The target was a CBS domain-containing protein from Rhodospirillales, with this sequence: MYVKDILKAKGSNVIAVDLLMTAQSVAKIFSNEKIGFAIVRDKSGKIVGTVTERDIVHNIAAKDAGSMSTPVKDFMTKKIVTCAPDDSLPRVMSLMTVRRTRHVLVMNGDEVAGVVSIGDAVKVRLEESMLDEASLRDYVSGMGYN

The starting design was a 63-residue helical minibinder: SSEELKKKIEQMREVKKFLIDNAENLTADEMLKKIDEMAEEGGALTKEEVEVFKSIIREVGEF

Co-folded model of the target and the binder:
């Protein structure tokens, strides 16, 4: 399974936030969009970091007052872990382990192509295994049960 | 039997959904423990099938 195949199945959308948005504003976006990851862009549109739900939780845990008012630039992850659309899932899973990240940003040259999460990796591995629900339903149907 | 296969499909669906939904928020150890608990409660999965689920989590969850 390749990253481009994962993006074809899940979609390639990546939400971007501005580096001056507050933790509260980003948390609202995550809740409303039902996501846990966004890229962070500066005024020029340059990607300057990433932010996750875990980053927000760590910001709350580390701050006394005003933690929800903290701009994302002050708690975002600046070392961005990336892969390419032609990368294999095993390579991406290796990156997740070595870099201790639950998300890997997919870059096609300078363009953002999508994101692969640990949940996406688990889903694909489950689908590749003999434990796939759809395959079992097909097997049961093929046995001629009424 | 057909009834046994239906129970197995249902339990696989439940375990798969749990793993997908919670991978972002649980540690690998927590997910491995939950697989064992769900398998014990459901009773439809073989030890081999339980180990397939657990091996997948071990592949991705080293943190």

The site was a largely helical surface of the target. At one end lay R102, in a loop, with M93, I118 and V122 nearby. From there it ran past R125, L126 and L131 to E133, L136, R137 and V140. The binder covered it with its first and third helices and the loop after the first helix. Every structure here was computed, and every effect on binding was a prediction rather than a measurement. Each design was made from the best one so far, which I will call the template, and compared with it.

We begin with I9E, which left predicted binding unchanged. In the binder's first helix, I9 had packed against the target's L136 and R137. Glutamate gave up L136 but stayed against R137 and formed a salt bridge with it. Elsewhere, binder K16 lost its salt bridge to target D132, and binder F63 came away from target R102 and I118. The gains and losses may have cancelled, and the starting design remained the template.

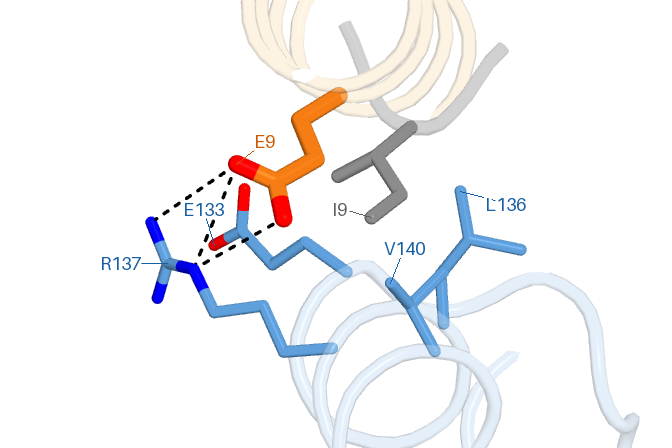
I9E near target E133, L136, R137 and V140, with the old side chain in gray, the new one in orange and target residues in blue, as in all the close-ups. The close-ups each come from a single predicted structure, whose polar contacts are dashed; the text counts only contacts that most of the models share.

I56V, in the third helix, gave a better predicted binder. Valine is isoleucine less one methylene, and it lay against the same target residues, R125 and L126. Some contacts elsewhere actually disappeared, including the salt bridge from binder K16 to target D132, so the contacts did not explain the gain. Perhaps the smaller side chain let the helix settle more comfortably. This design became the template.

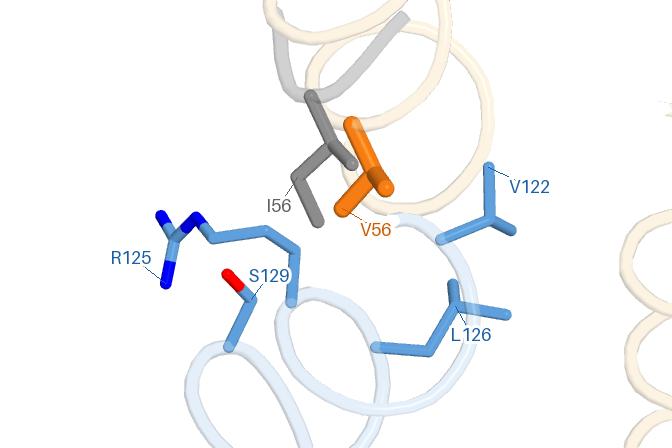
I56V among target V122, R125, L126 and S129.

With A23H, the modelled interaction got much weaker. At the end of the first helix, A23 had rested its methyl group on target I118 while its backbone hydrogen-bonded to target R102. With histidine, the binder could no longer be placed with confidence. A backbone hydrogen bond requires a close approach, so my inference is that there was no room for an imidazole ring. Alanine stayed.

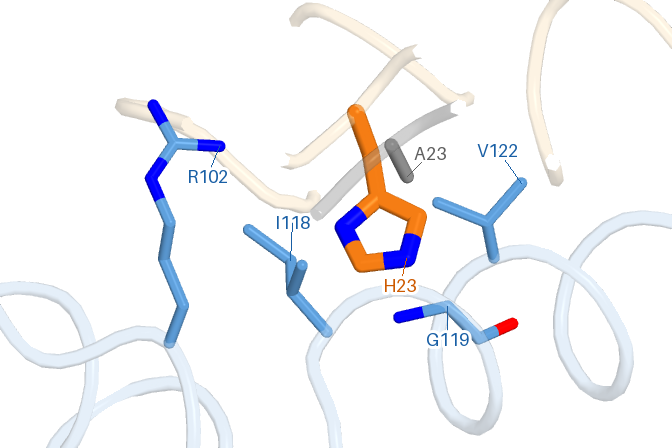
A23H with target R102, I118, G119 and V122.

N25R was predicted to be harmless. This asparagine, in the loop after the first helix, had only grazed the target's E53, R54 and R102. Arginine reached E53 and formed a salt bridge, yet brought no advantage, possibly because an exposed ion pair competes with water and restrains a flexible side chain. The mutation was not kept.

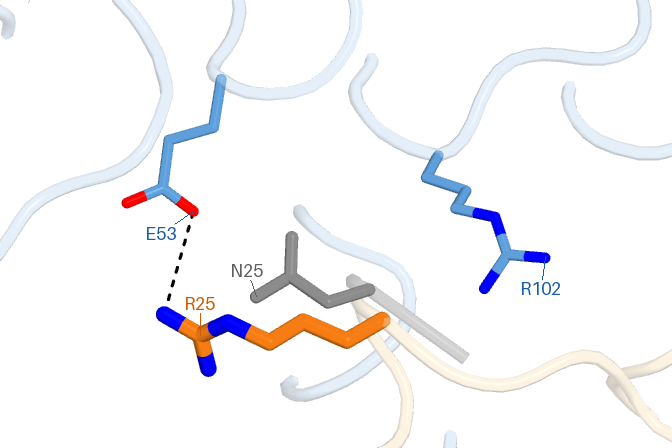
N25R beside target E53 and R102.

Then came G61M, which outperformed the template in silico by a wide margin. Near the end of the third helix, glycine had made no lasting contact with the target. Methionine packed against the target's I118 and V122, a hydrophobic patch well suited to a long, adaptable, nonpolar side chain. Binder N25 also gained a hydrogen bond to target E53, while binder E24 lost contact with I118. Filling that space probably accounted for much of the gain, and replacing glycine may also have steadied the helix. The template now carried I56V+G61M.

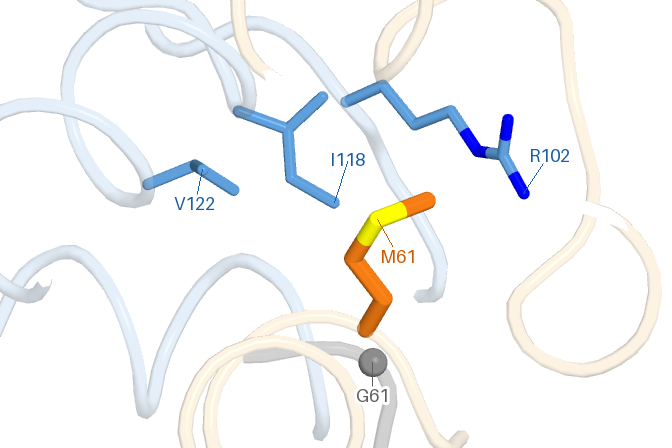
G61M with target R102, I118 and V122.

Back on the first helix, I9M made no real difference to predicted binding. In this template I9 lay against target L136, and methionine lay against target R137 instead. Since glutamate had been tolerated here too, the position seemed to care little about which neighbor it touched, or with what chemistry. Isoleucine was retained.

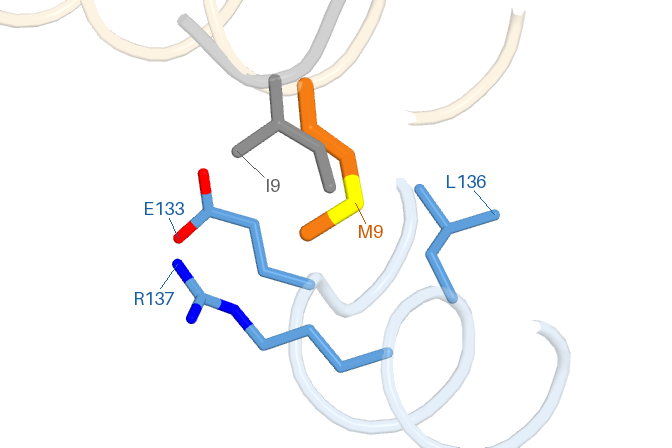
I9M near target E133, L136 and R137.

L5I performed on a par with the template in silico. One turn closer to the binder's N terminus, leucine had packed against target V140, and its isomer did the same. Binder I9 picked up a contact with target R137. Swapping one hydrophobic shape for another apparently changed little, and the template stood.

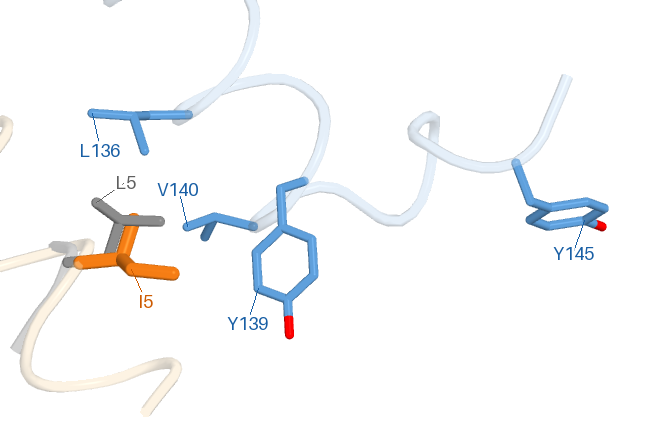
L5I with target L136, Y139, V140 and Y145.

At the same position, L5S also left the modelled interaction about as strong as before. Serine, small and polar, scarcely reached target V140, so the hydrophobic contact made by leucine was essentially gone. That suggested the contact had been contributing little. The template kept its leucine.

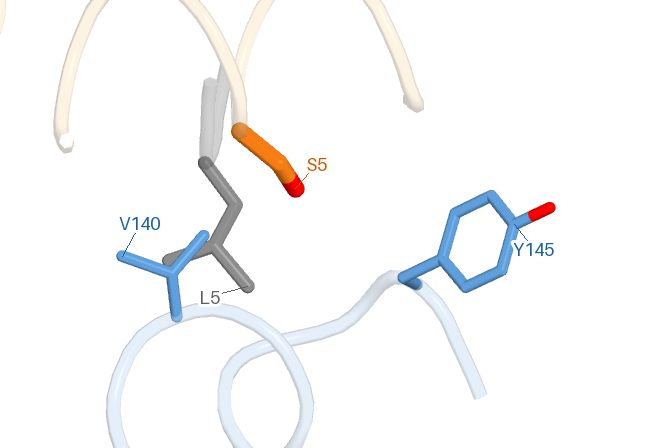
L5S near target V140 and Y145.

At the binder's other end, F63D was predicted to be neither helpful nor harmful. The terminal phenylalanine had lain across the target's T97, R100 and I118, whereas aspartate only brushed T97. Losing an aromatic ring sounds costly, but a chain's last residue is often mobile, and its packing may have been worth less than it looked. This mutation was not carried forward.

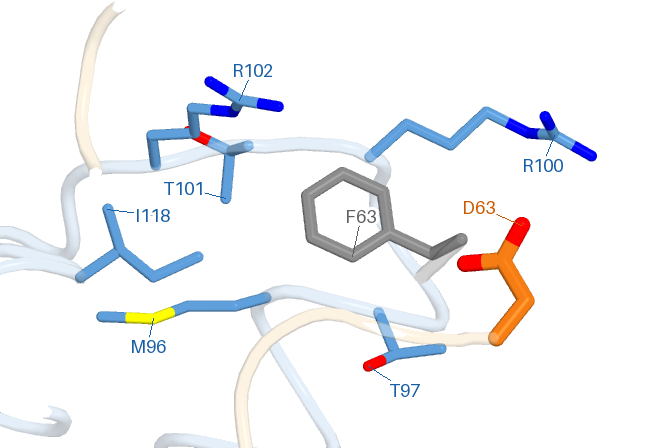
F63D with target M96, T97, R100, T101, R102 and I118.

Predicted binding was unchanged by K16R. In the middle of the first helix, lysine had packed against target L126 and formed a salt bridge with target E127. Arginine kept the salt bridge, hydrogen-bonded to the backbone of target L131 and leaned on target D132. It also left L126 and brought its positive charge close to target K123, which could have offset the additions. Lysine stayed in the template.

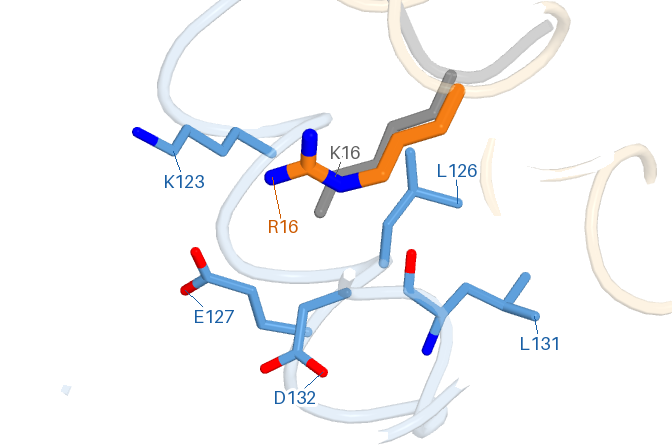
K16R among target K123, L126, E127, L131 and D132.

L5Y was neither a better nor a poorer predicted binder. Tyrosine packed against target V140 as leucine had, and binder I9 gained a contact with target E133. Position 5 had now accepted branched, small polar and aromatic side chains, as one might expect at the fringe of an interface. The template was left alone.

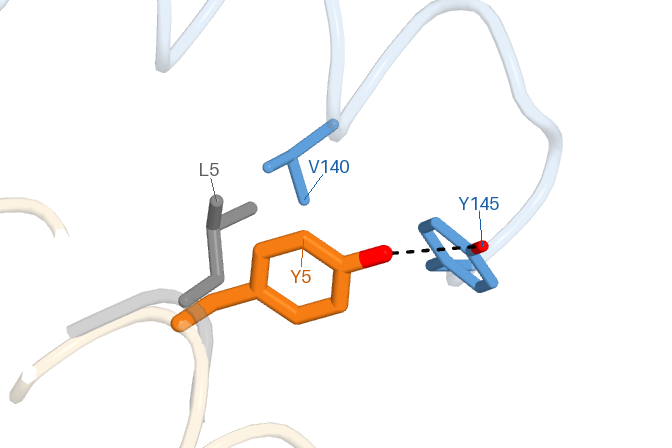
L5Y near target V140 and Y145.

L19E underperformed badly in silico. In the template, this first-helix leucine made only glancing contact with target V122, yet the glutamate design had no reliable bound arrangement at all. So small a contact could hardly explain the loss. More likely, glutamate put a charge into nonpolar surroundings, either between the binder's own helices or at the edge of the target's hydrophobic patch. Leucine was retained.

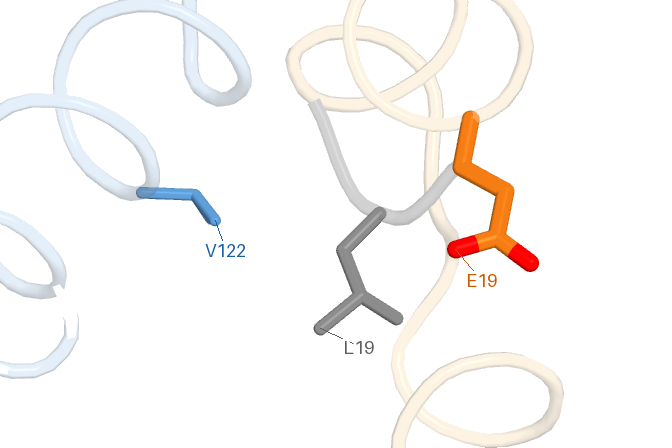
L19E beside target V122, with the variant laid onto the template's pose.

S2K was predicted to be harmless. At the start of the first helix, serine had no consistent contact with the target, and the longer lysine just grazed target Y145. The position probably faced mostly solvent, where either polar residue would be comfortable. The mutation was set aside.

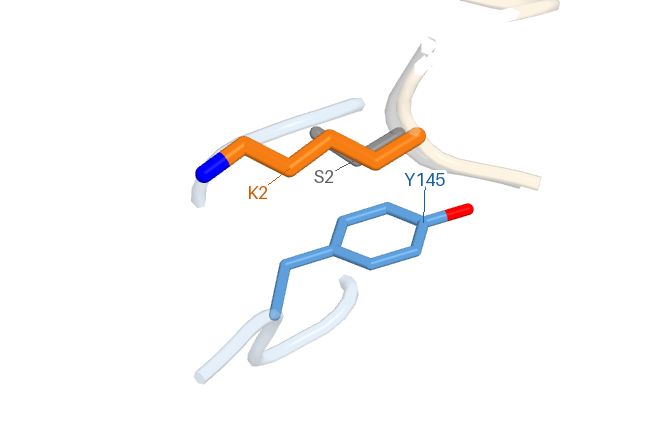
S2K near target Y145.

With V52A, the modelled interaction held about steady. Valine, in the third helix, had packed against target L131, and alanine was too short to maintain that contact. Binder F53 also lay against L131 in the template, which may have made the valine dispensable. With nothing gained, the template kept V52.

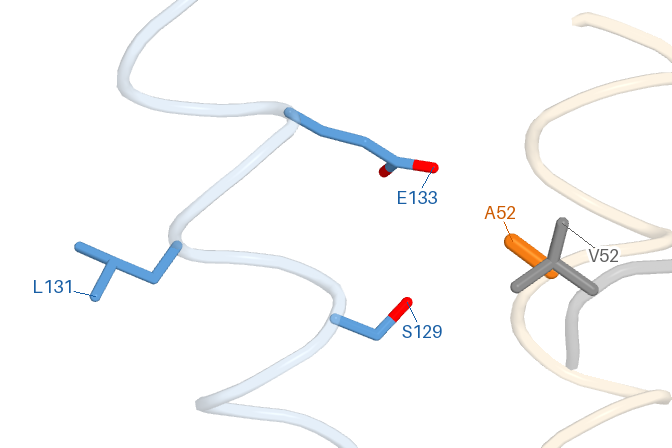
V52A with target S129, L131 and E133.

A charge reversal, E49K, matched the template in silico. This third-helix glutamate had no persistent target contact in the template, while lysine formed a salt bridge with target D132. Binder I9 and M12 also gained contacts, with target R137 and E133 respectively. As at position 25, an ion pair at the rim seemed to add little, and it was not adopted.

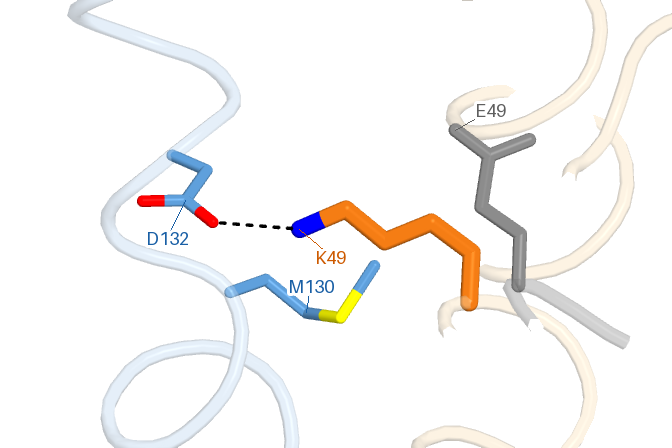
E49K near target M130 and D132.

R13K left predicted binding where it was. In the first helix, arginine had packed against target E133 and formed a salt bridge with it, but had also sat near the like charge of target R137. Lysine kept the packing and shed both the attraction and the repulsion, which may have been an even trade. The arginine's packing on E133 had already lapsed in several designs without a predicted cost. The template retained R13.

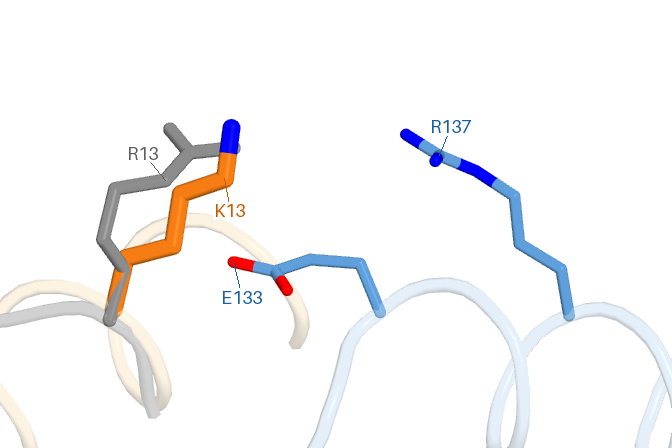
R13K with target E133 and R137.

E49N had no appreciable effect on the modelled interaction. Neither glutamate nor asparagine held a contact with the target. Negative, positive and neutral side chains had thus all performed alike at binder position 49, suggesting that its charge mattered little. The template did not change.

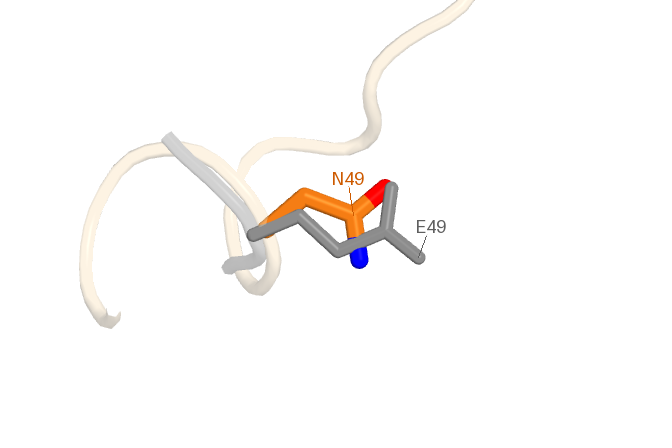
E49N, with no target residue close enough to be drawn.

K16A, too, was predicted to be harmless. Alanine gave up the lysine's salt bridge to target E127 and hardly touched target L126. Binder R13 also lost its packing on target E133, along with its closeness to target R137. With both arginine and alanine tolerated, the contacts at position 16 appeared to be optional. The mutation was not taken up.

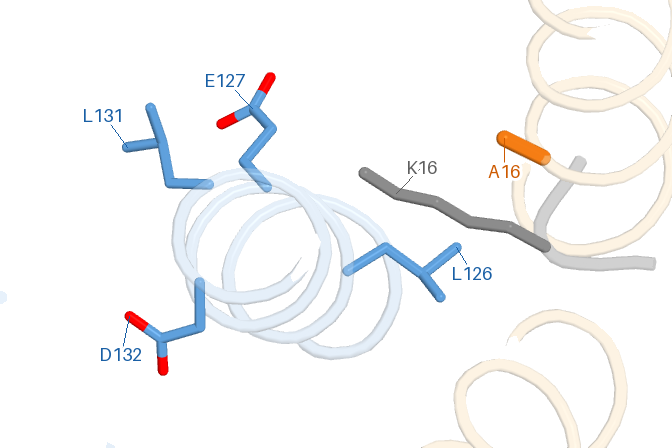
K16A among target L126, E127, L131 and D132.

That left I56V+G61M as the best design overall, a far better predicted binder than the start, with a confidently modelled interface. Its sequence was: SSEELKKKIEQMREVKKFLIDNAENLTADEMLKKIDEMAEEGGALTKEEVEVFKSVIREVMEF

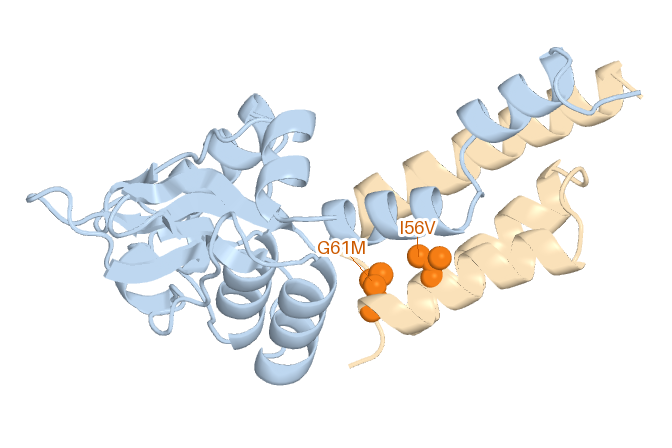
The whole final complex, with the target in pale blue, the binder in pale orange and the side chains that differ from the start as orange spheres.

So what did this target want from a binder? Above all, the predictions favored well-fitted nonpolar side chains over the target's I118, V122 and L126. On the binder, that meant methionine rather than glycine at 61, against I118 and V122, and valine rather than isoleucine at 56, against R125 and L126. They favored a small alanine at 23, where the backbone met target R102, and a hydrophobic leucine at 19. Binder F53, I57 and V60 added nonpolar packing, E59 paired with target R125, and the loop from E24 to L26 supplied hydrogen bonds, although none of these contacts was tested by removing it.

The predictions were indifferent to the mutations tried at binder positions 2, 5, 9, 13, 16, 25, 49, 52 and 63, and new salt bridges around the rim earned nothing. The things to avoid, on this computed evidence, were a bulky side chain at 23, a negative charge at 19, and an empty space over the target's hydrophobic patch at 61.